Nanobody substitutions against a Petrotoga YkoF domain protein

The target is the thiamin/hydroxymethyl pyrimidine-binding YkoF putative domain-containing protein from Petrotoga.

Target sequence, possibly a single domain: MLDGTNNETKKVCDFSCSMALYPLGTDDYVRIISDAIIKLRELKNIEITVGKMNTVVKGSKEDIFKAMNLITDEAQKRGSFALNITISNVCGLT

Starting nanobody, numbered sequentially along the chain: QVQLQESGGGLVQAGGSLRLSCAASGNTSSIYEMGWYRQAPGKEREFVAAIDGEDYANYADSVKGRFTISRDNAKNTVYLQMNSLKPEDTAVYYCASNFGEYWGQGTQVTVSS

Predicted starting complex, target first:
Amino acid sequence: MLDGTNNETKKVCDFSCSMALYPLGTDDYVRIISDAIIKLRELKNIEITVGKMNTVVKGSKEDIFKAMNLITDEAQKRGSFALNITISNVCGLT
Amino acid sequence: QVQLQESGGGLVQAGGSLRLSCAASGNTSSIYEMGWYRQAPGKEREFVAAIDGEDYANYADSVKGRFTISRDNAKNTVYLQMNSLKPEDTAVYYCASNFGEYWGQGTQVTVSS
């Protein structure tokens, strides 16, 4: 029987997440950002691209939010911060 | 693939100096940052110093003024000059590239009082 139920699953692009961390009220911002990136690299199943103005993480929705939790946890240990985030399900833009 | 090899560790008296070297080999054109981290027994690994491809250098507060990071592009080597060493500087020192994408095996630095 040929019916409309099939195993058709549209491939959903993985999520991408651009993060820019701004430690506030400190001259130690490069160390704080460097430590955060190292912790991010310990996560499995994500792709990390470190740029001059941001860090882009690609992976599943679950892994992207895990990365955001990790960054905020690490930054909070060091003091005040602002974190700029852009999330997209369009993984082939760049 | 990038491989990192540290050298220059050892035993030194407090107030003394050591220079660590980290030689990179393999696909070295992919390297955009190199740094030093250290880990004492029972403690978390901590940032020490880093230098990027534009020679901007940054240091942990605990080593500012005592340690200097530099690089020799011709040798694909990064150096950590450690002066005025204290017993608290005792640790295994690791070289890393690209914020921890590649790691060396570590070199022991022991500072005796």
């Amino acid at each position: 029987m040929l019916d409309g139920t099939n195993n058709e699953t549209k491939k959903v692009c993985d999520f991408s997440c651009s993060m820019a961390l701004y430690p506030l009220g400190t001259d130690d911002y490069v160390r704080i950002i460097s430590d955060a990136i190292i912790k991010l690299r310990e996560l499995k199943n994500i792709e990390i691209t470190v740029g001059k103005m941001n860090t882009v993480v690609k992976g599943s929705k679950e892994d992207i939010f895990k990365a955001m939790n990790l960054i905020t946890d690490e930054a909070q240990k060091r003091g005040s911060f602002a974190l700029n985030i852009t999330i997209s399900n369009v993984c082939g833009l760049t | 693939q990038v491989q990192l090899q540290e050298s220059g560790g050892g035993l030194v008296q407090a107030g003394g100096s050591l220079r660590l070297s980290c030689a990179a080999s393999g696909n070295t054109s992919s390297i955009y940052e190199m740094g030093w981290y250290r880990q004492a027994p029972g403690k978390e690994r901590e940032f020490v110093a880093a230098i990027d491809g534009e020679d901007y250098a940054n240091y942990a507060d605990s080593v500012k003024g005592r340690f200097t990071i530099s690089r020799d592009n011709a040798k694909n080597t990064v150096y950590l000059q450690m002066n005025s060493l204290k017993p608290e500087d005792t640790a295994v020192y690791y070289c890393a590239s690209n914020f921890g994408e590649y790691w060396g095996q570590g070199t022991q630095v022991t500072v005796s009082s």

All structures and binding effects here are computed estimates, and none has been tested experimentally.

Candidate 1 makes Y32H+F99L in the binder's CDR1 and CDR3, and it ranks lower than the starting design. Binder Y32 originally hydrogen-bonds to target R41 and rests against target V50, while F99 covers target S34, I37 and V50. With smaller side chains at both positions, the binder cannot be placed reliably. Lost coverage is a plausible cause, though either substitution could be responsible. The starting design remains the running best.

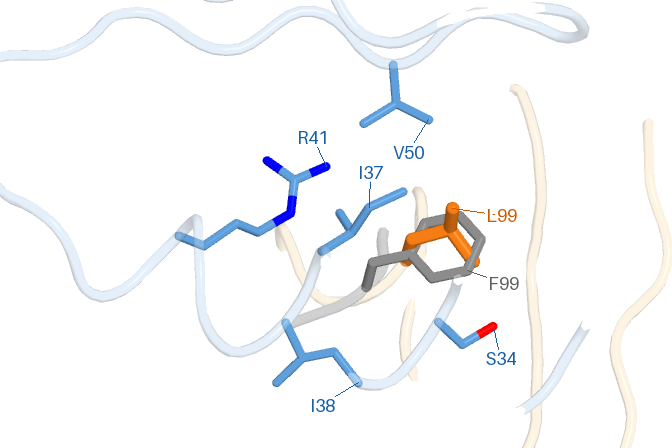
F99L beside target S34, I37, I38, R41 and V50, with the old side chain gray, the new one orange and target residues blue. Throughout, dashed lines are the polar contacts of just the one model drawn; only those that persist from model to model count as bonds in the text.

Candidate 2, G53D+E101D, is expected to be a weaker binder than the starting design. In CDR2, G53 has no consistent target contact, and in CDR3, E101 lies against target R41. One substitution adds a negative charge where the backbone was flexible, and the other shortens an acidic side chain. No dependable binding mode emerges, so the contacts leave the decline unexplained.

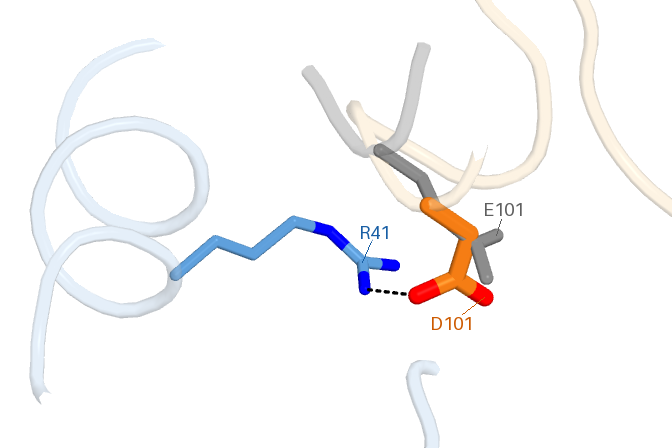
Binder E101D next to target R41.

With Y32F+G53D+N58F+F99R, candidate 3 ranks higher and becomes the running best. Binder F32 gives up tyrosine's hydrogen bond to target R41 but lies along target V50, G51 and K52. The new D53 forms a salt bridge with that lysine, and F58 offers target V30 a nonpolar ring in place of an amide. R99 loses contact with target V50 while keeping S34, I37 and the backbone hydrogen bond to R41, presumably because arginine's hydrocarbon stem can partly stand in for a ring. All four substitutions carry forward, and the gain belongs to the set.

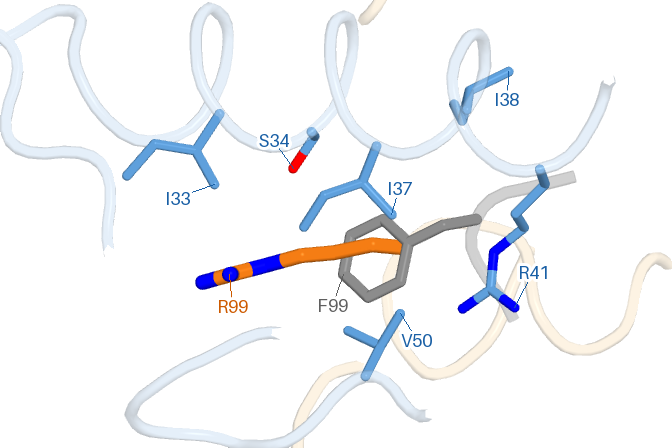
Binder F99R among target I33, S34, I37, I38, R41 and V50.

Candidate 4 adds E54L+F58Y+Y59S+G100E and ranks far lower than the running best. Leucine removes the charge with which binder E54 pairs with target K52, and tyrosine adds a hydroxyl to the ring beside target V30. Binder Y59 has no regular target partner, while G100 only grazes target I38 and R41. The variant's position on the target is uncertain, leaving both the lost charge and the new CDR3 side chain as possible causes.

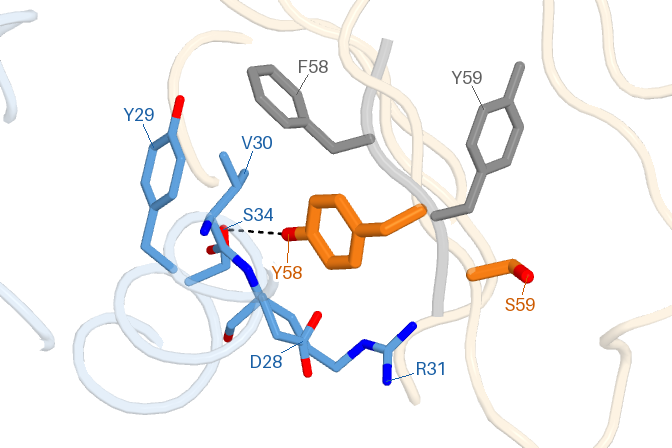
Binder F58Y+Y59S near target D28, Y29, V30, R31 and S34.

Candidate 5 carries D53E+F58M and is expected to be a weaker binder. Glutamate keeps the charge that binder D53 presents to target K52 but extends it by a methylene group. Methionine keeps a nonpolar side chain for target V30 but trades a rigid ring for a flexible chain. The model settles on no clear arrangement, which suggests that reach or shape matters at one or both sites.

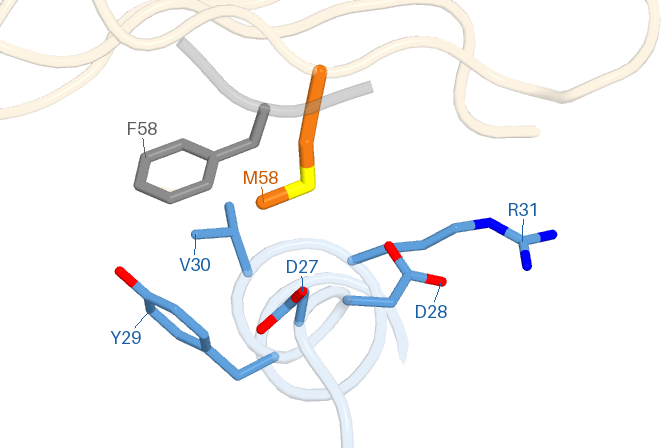
Binder F58M beside the target stretch from D27 to R31.

Candidate 6, E33L+E101D, ranks far higher and takes over as the running best. In CDR1, E33 only brushes target S34, whereas L33 sits against target V30, a natural pairing of nonpolar side chains. In CDR3, E101 has only a glancing contact with target R41 in candidate 3, whereas D101 lies against it and forms a salt bridge. Binder R99 also gains contacts with target I33 and V50 and a hydrogen bond to target S34, while binder E54 loses its salt bridge to target K52.

Both aspartates from candidate 2 are now in the running best. Their value appears to depend on the surrounding residues, and the present gain cannot be divided between L33 and D101.

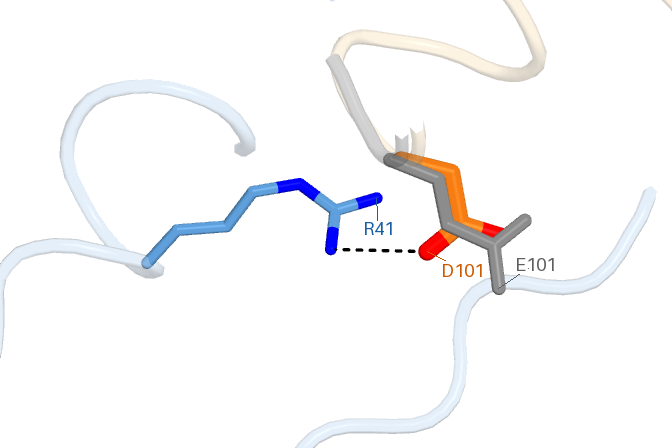
Binder E101D shown with target R41.

For candidate 7, D53S+N98S+G100S+D101P, the expectation is a much weaker binder. It removes the acids that pair with target K52 and R41. It also alters binder N98 and G100, both of which make backbone hydrogen bonds to target R41 in the running best, and proline restricts the neighboring backbone. No trustworthy complex results, possibly because charge pairing and loop shape suffer together.

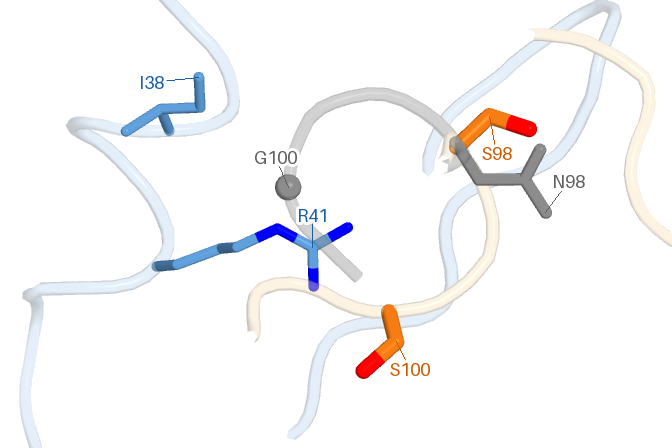
Binder N98S+G100S near target I38 and R41, with the variant overlaid on the earlier design's pose.

Candidate 8 introduces F32V+F58W+G100V+D101E and ranks far lower. Valine offers less surface than binder F32 spreads over target V50, G51 and K52, while tryptophan needs more room than F58 beside target Y29 and V30. CDR3 gains a branched side chain and a longer acid opposite target R41. Any of these could spoil the fit, but the modeled placement is too uncertain to say which.

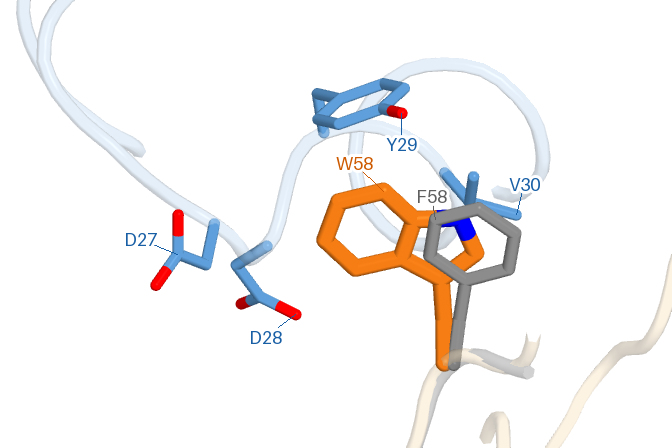
Binder F58W near target D27, D28, Y29 and V30, with the variant superimposed on the earlier design's pose.

Candidate 9, M34I+Y56S, is expected to be a stronger binder and becomes the running best. Neither binder position, 34 in CDR1 or 56 in CDR2, makes a sustained target contact before or after substitution. The contacts therefore do not explain the gain, although an indirect effect on how the loops sit is possible. Both substitutions carry forward.

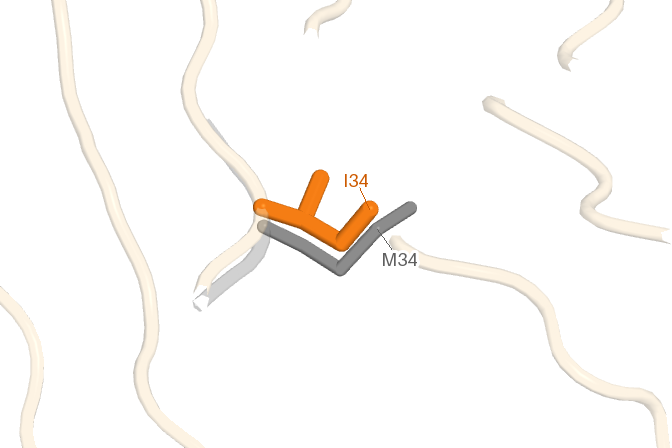
Binder M34I, with no target residue close enough to be drawn.

Candidate 10 changes CDR3 with N98H+G100D and ranks far below the running best. Binder H98 meets target T49 and V50 but lacks N98's backbone hydrogen bond to target R41, which now bonds to D100. The whole binder shifts. Its R45, F47 and Y59 pick up target I38, S34 and R31, respectively, while its F47, F58 and R99 let go of target R31, Y29 and I33. The new contacts seem to reflect a less favorable seating of the nanobody.

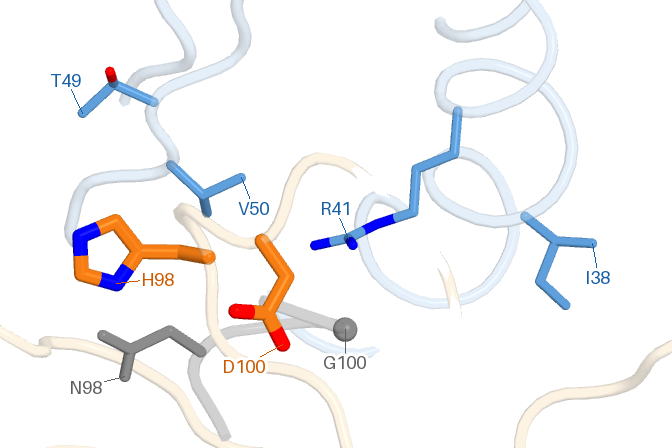
Binder N98H+G100D with target I38, R41, T49 and V50.

A much weaker binder is expected from candidate 11, L33R+E54P+R99K+G100L.

Wait

Arginine puts a charge where binder L33 meets the nonpolar target V30. Lysine preserves R99's charge but lacks its flat guanidinium group, which may help it both cover the target helix and hydrogen-bond to target S34. Binder E54 and G100 have only faint contacts, though replacing them could constrain their loops. The variant finds no well-defined position on the target.

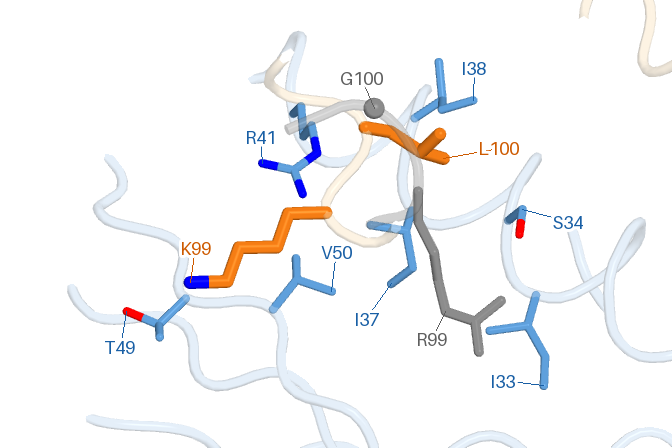
Binder R99K+G100L near target I33, S34, I37, R41 and V50, with the variant overlaid on the earlier design's pose.

Candidate 12 pairs D53I+G100W and ranks far lower. Isoleucine cannot maintain binder D53's salt bridge with target K52. Tryptophan places a large ring system where G100 only skims target I38 and R41. The binding mode is unresolved, so there is no evidence that the added nonpolar surface finds a partner.

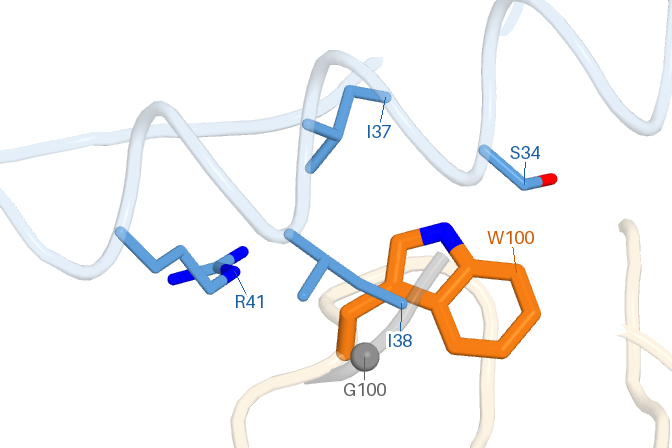
Binder G100W beside target S34, I37, I38 and R41.

Candidate 13, A50N+G100W, also ranks far lower. Binder A50 in CDR2 lightly touches target V30, and asparagine brings a larger, polar group to that nonpolar spot. Again the binder has no reliable placement, this time with D53 intact. The shared tryptophan is a reasonable suspect, but A50N could be harmful in its own right.

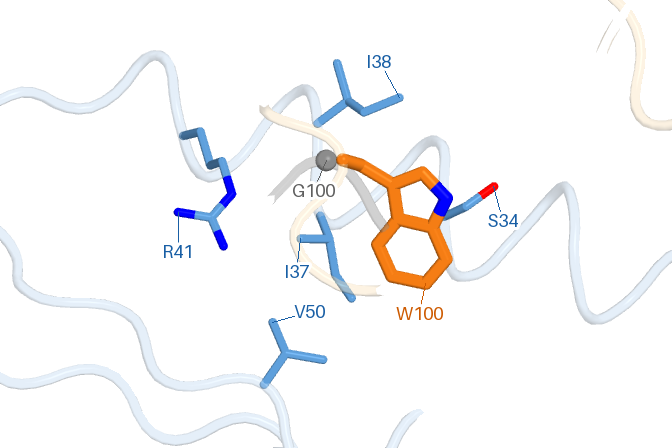
Binder G100W with target S34, I37, I38, R41 and V50.

With R99Y+G100A, candidate 14 is expected to be a much weaker binder. Binder Y99 keeps arginine's contacts with target I33, S34, I37 and V50 and adds target V30, but loses the hydrogen bonds to target S34 and R41. A100 meets target I38 and makes a backbone hydrogen bond to target R41, while N98 loses its own. Binder Y37 now touches and hydrogen-bonds to target S34, and D101 reaches target V50. The added contacts apparently do not compensate for rearranging the CDR3 hydrogen bonds, though the cause is uncertain.

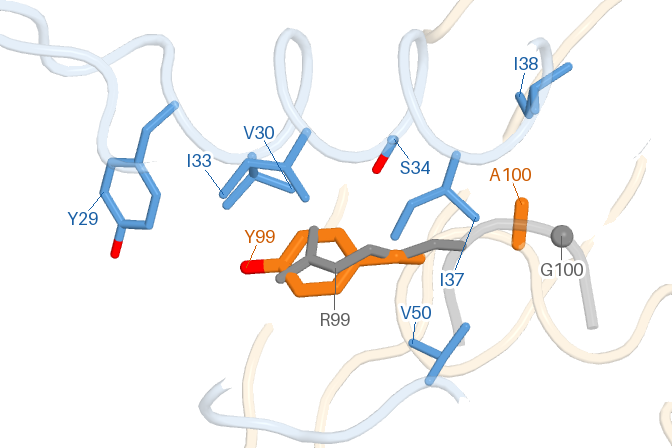
Binder R99Y+G100A among target V30, I33, S34, I37, I38 and V50.

Candidate 15 combines F32S+D53L+N98T+G100M and ranks far lower. It removes both the binder ring lying along target V50, G51 and K52 and the acid paired with that lysine. In CDR3, it puts a branched residue at 98 and a long side chain at 100, both near target R41. No convincing complex is predicted, consistent with disturbing either or both regions.

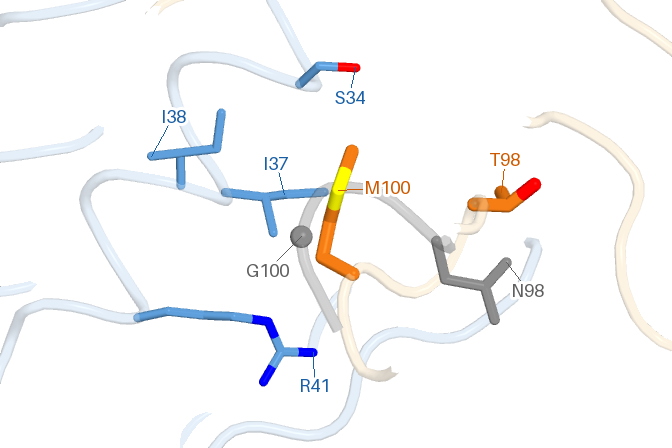
Binder N98T+G100M near target S34, I37, I38 and R41.

Candidate 16, N98D+G100E, is expected to be a far weaker binder. Extra acids might seem suited to the positive target R41, but that residue already pairs with binder D101. N98 bonds to it through the backbone, an interaction that needs no side-chain charge. The variant's orientation is uncertain, and crowded negative charges or a changed loop shape could account for the decline.

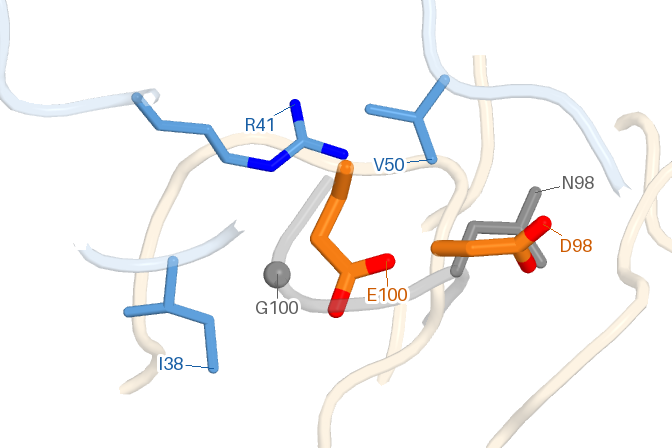
Binder N98D+G100E near target I38, R41 and V50, with the variant superimposed on the earlier design's pose.

Candidate 17 makes F58N+R99Y and ranks far lower. Binder N58 stays against target V30 and hydrogen-bonds to the backbone of target D27, but loses target Y29, and binder L33 no longer rests on target V30. Y99 keeps its backbone bond to target R41 and its contacts along the helix, but gives up target V50 and the hydrogen bond to target S34. Binder Y37 takes up that serine, as in candidate 14. Reduced nonpolar coverage and the loss of arginine's hydrogen bond may both contribute.

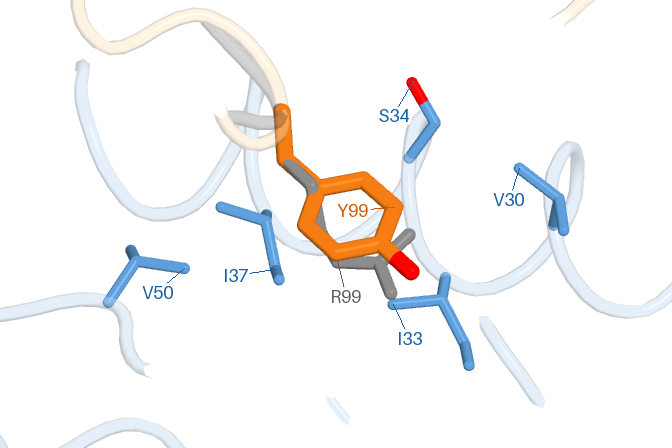
Binder R99Y beside target V30, I33, S34, I37 and V50.

For candidate 18, D53W+G100Y, a much weaker binder is expected. Tryptophan removes the charge facing target K52, and tyrosine adds bulk where glycine passes near target I38 and R41. As with the similar substitutions in candidate 12, the model cannot seat the binder with any certainty, and the two effects remain entangled.

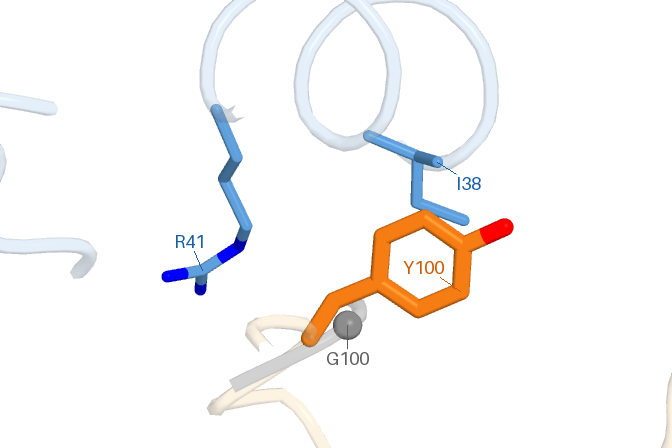
Binder G100Y near target I38 and R41, with the variant overlaid on the earlier design's pose.

Candidate 19, D53Y+D101W, ranks far lower. Aromatic side chains replace the binder aspartates paired with target K52 and R41, and no clear binding mode remains. Rings can interact favorably with positive side chains, but here they appear to be a poor exchange for at least one of the salt bridges, even with binder G100 preserved.

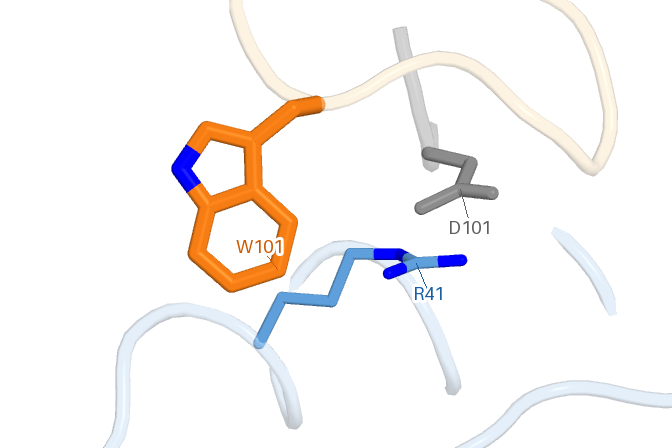
Binder D101W beside target R41, with the variant superimposed on the earlier design's pose.

The overall best is candidate 9, which carries Y32F+E33L+M34I+G53D+Y56S+N58F+F99R+E101D. It ranks far higher than the starting design, and its interface is predicted with confidence.

Final sequence: QVQLQESGGGLVQAGGSLRLSCAASGNTSSIFLIGWYRQAPGKEREFVAAIDDEDSAFYADSVKGRFTISRDNAKNTVYLQMNSLKPEDTAVYYCASNRGDYWGQGTQVTVSS

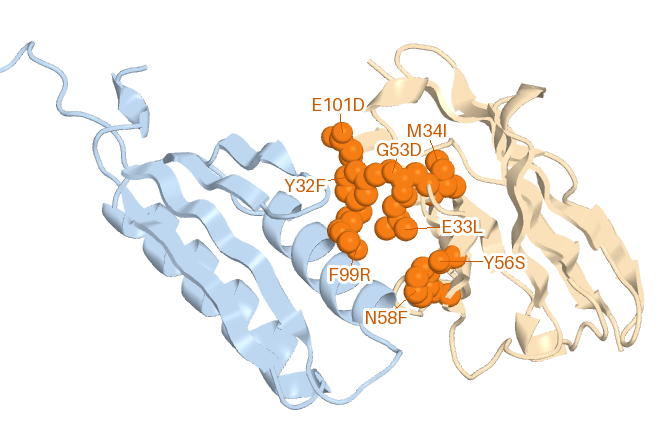
The whole final complex, with the target pale blue, the binder pale orange and side chains that differ from the start as orange spheres.

The predictions favor a binder that covers the target's exposed nonpolar residues and places short acids against its positive ones. Binder L33 and F58 supply nonpolar surface around target V30, with F58 also reaching target Y29, and F32 lays a ring along target V50, G51 and K52. In the binder framework, aromatic F47 meets target V30 and R31, while Y37 and W103 meet target I38. Binder D53 pairs with target K52, and D101 with target R41. Arginine is favored at binder position 99, where it spans target I33, S34, I37 and V50, hydrogen-bonds to the serine and joins binder N98 in backbone bonding to target R41. Binder I34 and S56 are favored as a pair without steady target contact.

The predictions argue against replacing either aspartate, shrinking the ring at binder position 32, putting polar residues against target V30, or exchanging R99 for lysine or tyrosine. They also favor leaving binder N98 and G100 alone: every candidate that replaces the glycine ranks far lower, perhaps because the loop needs its small size or backbone freedom. Since no substitution is tested singly, these preferences are best supported as a combination.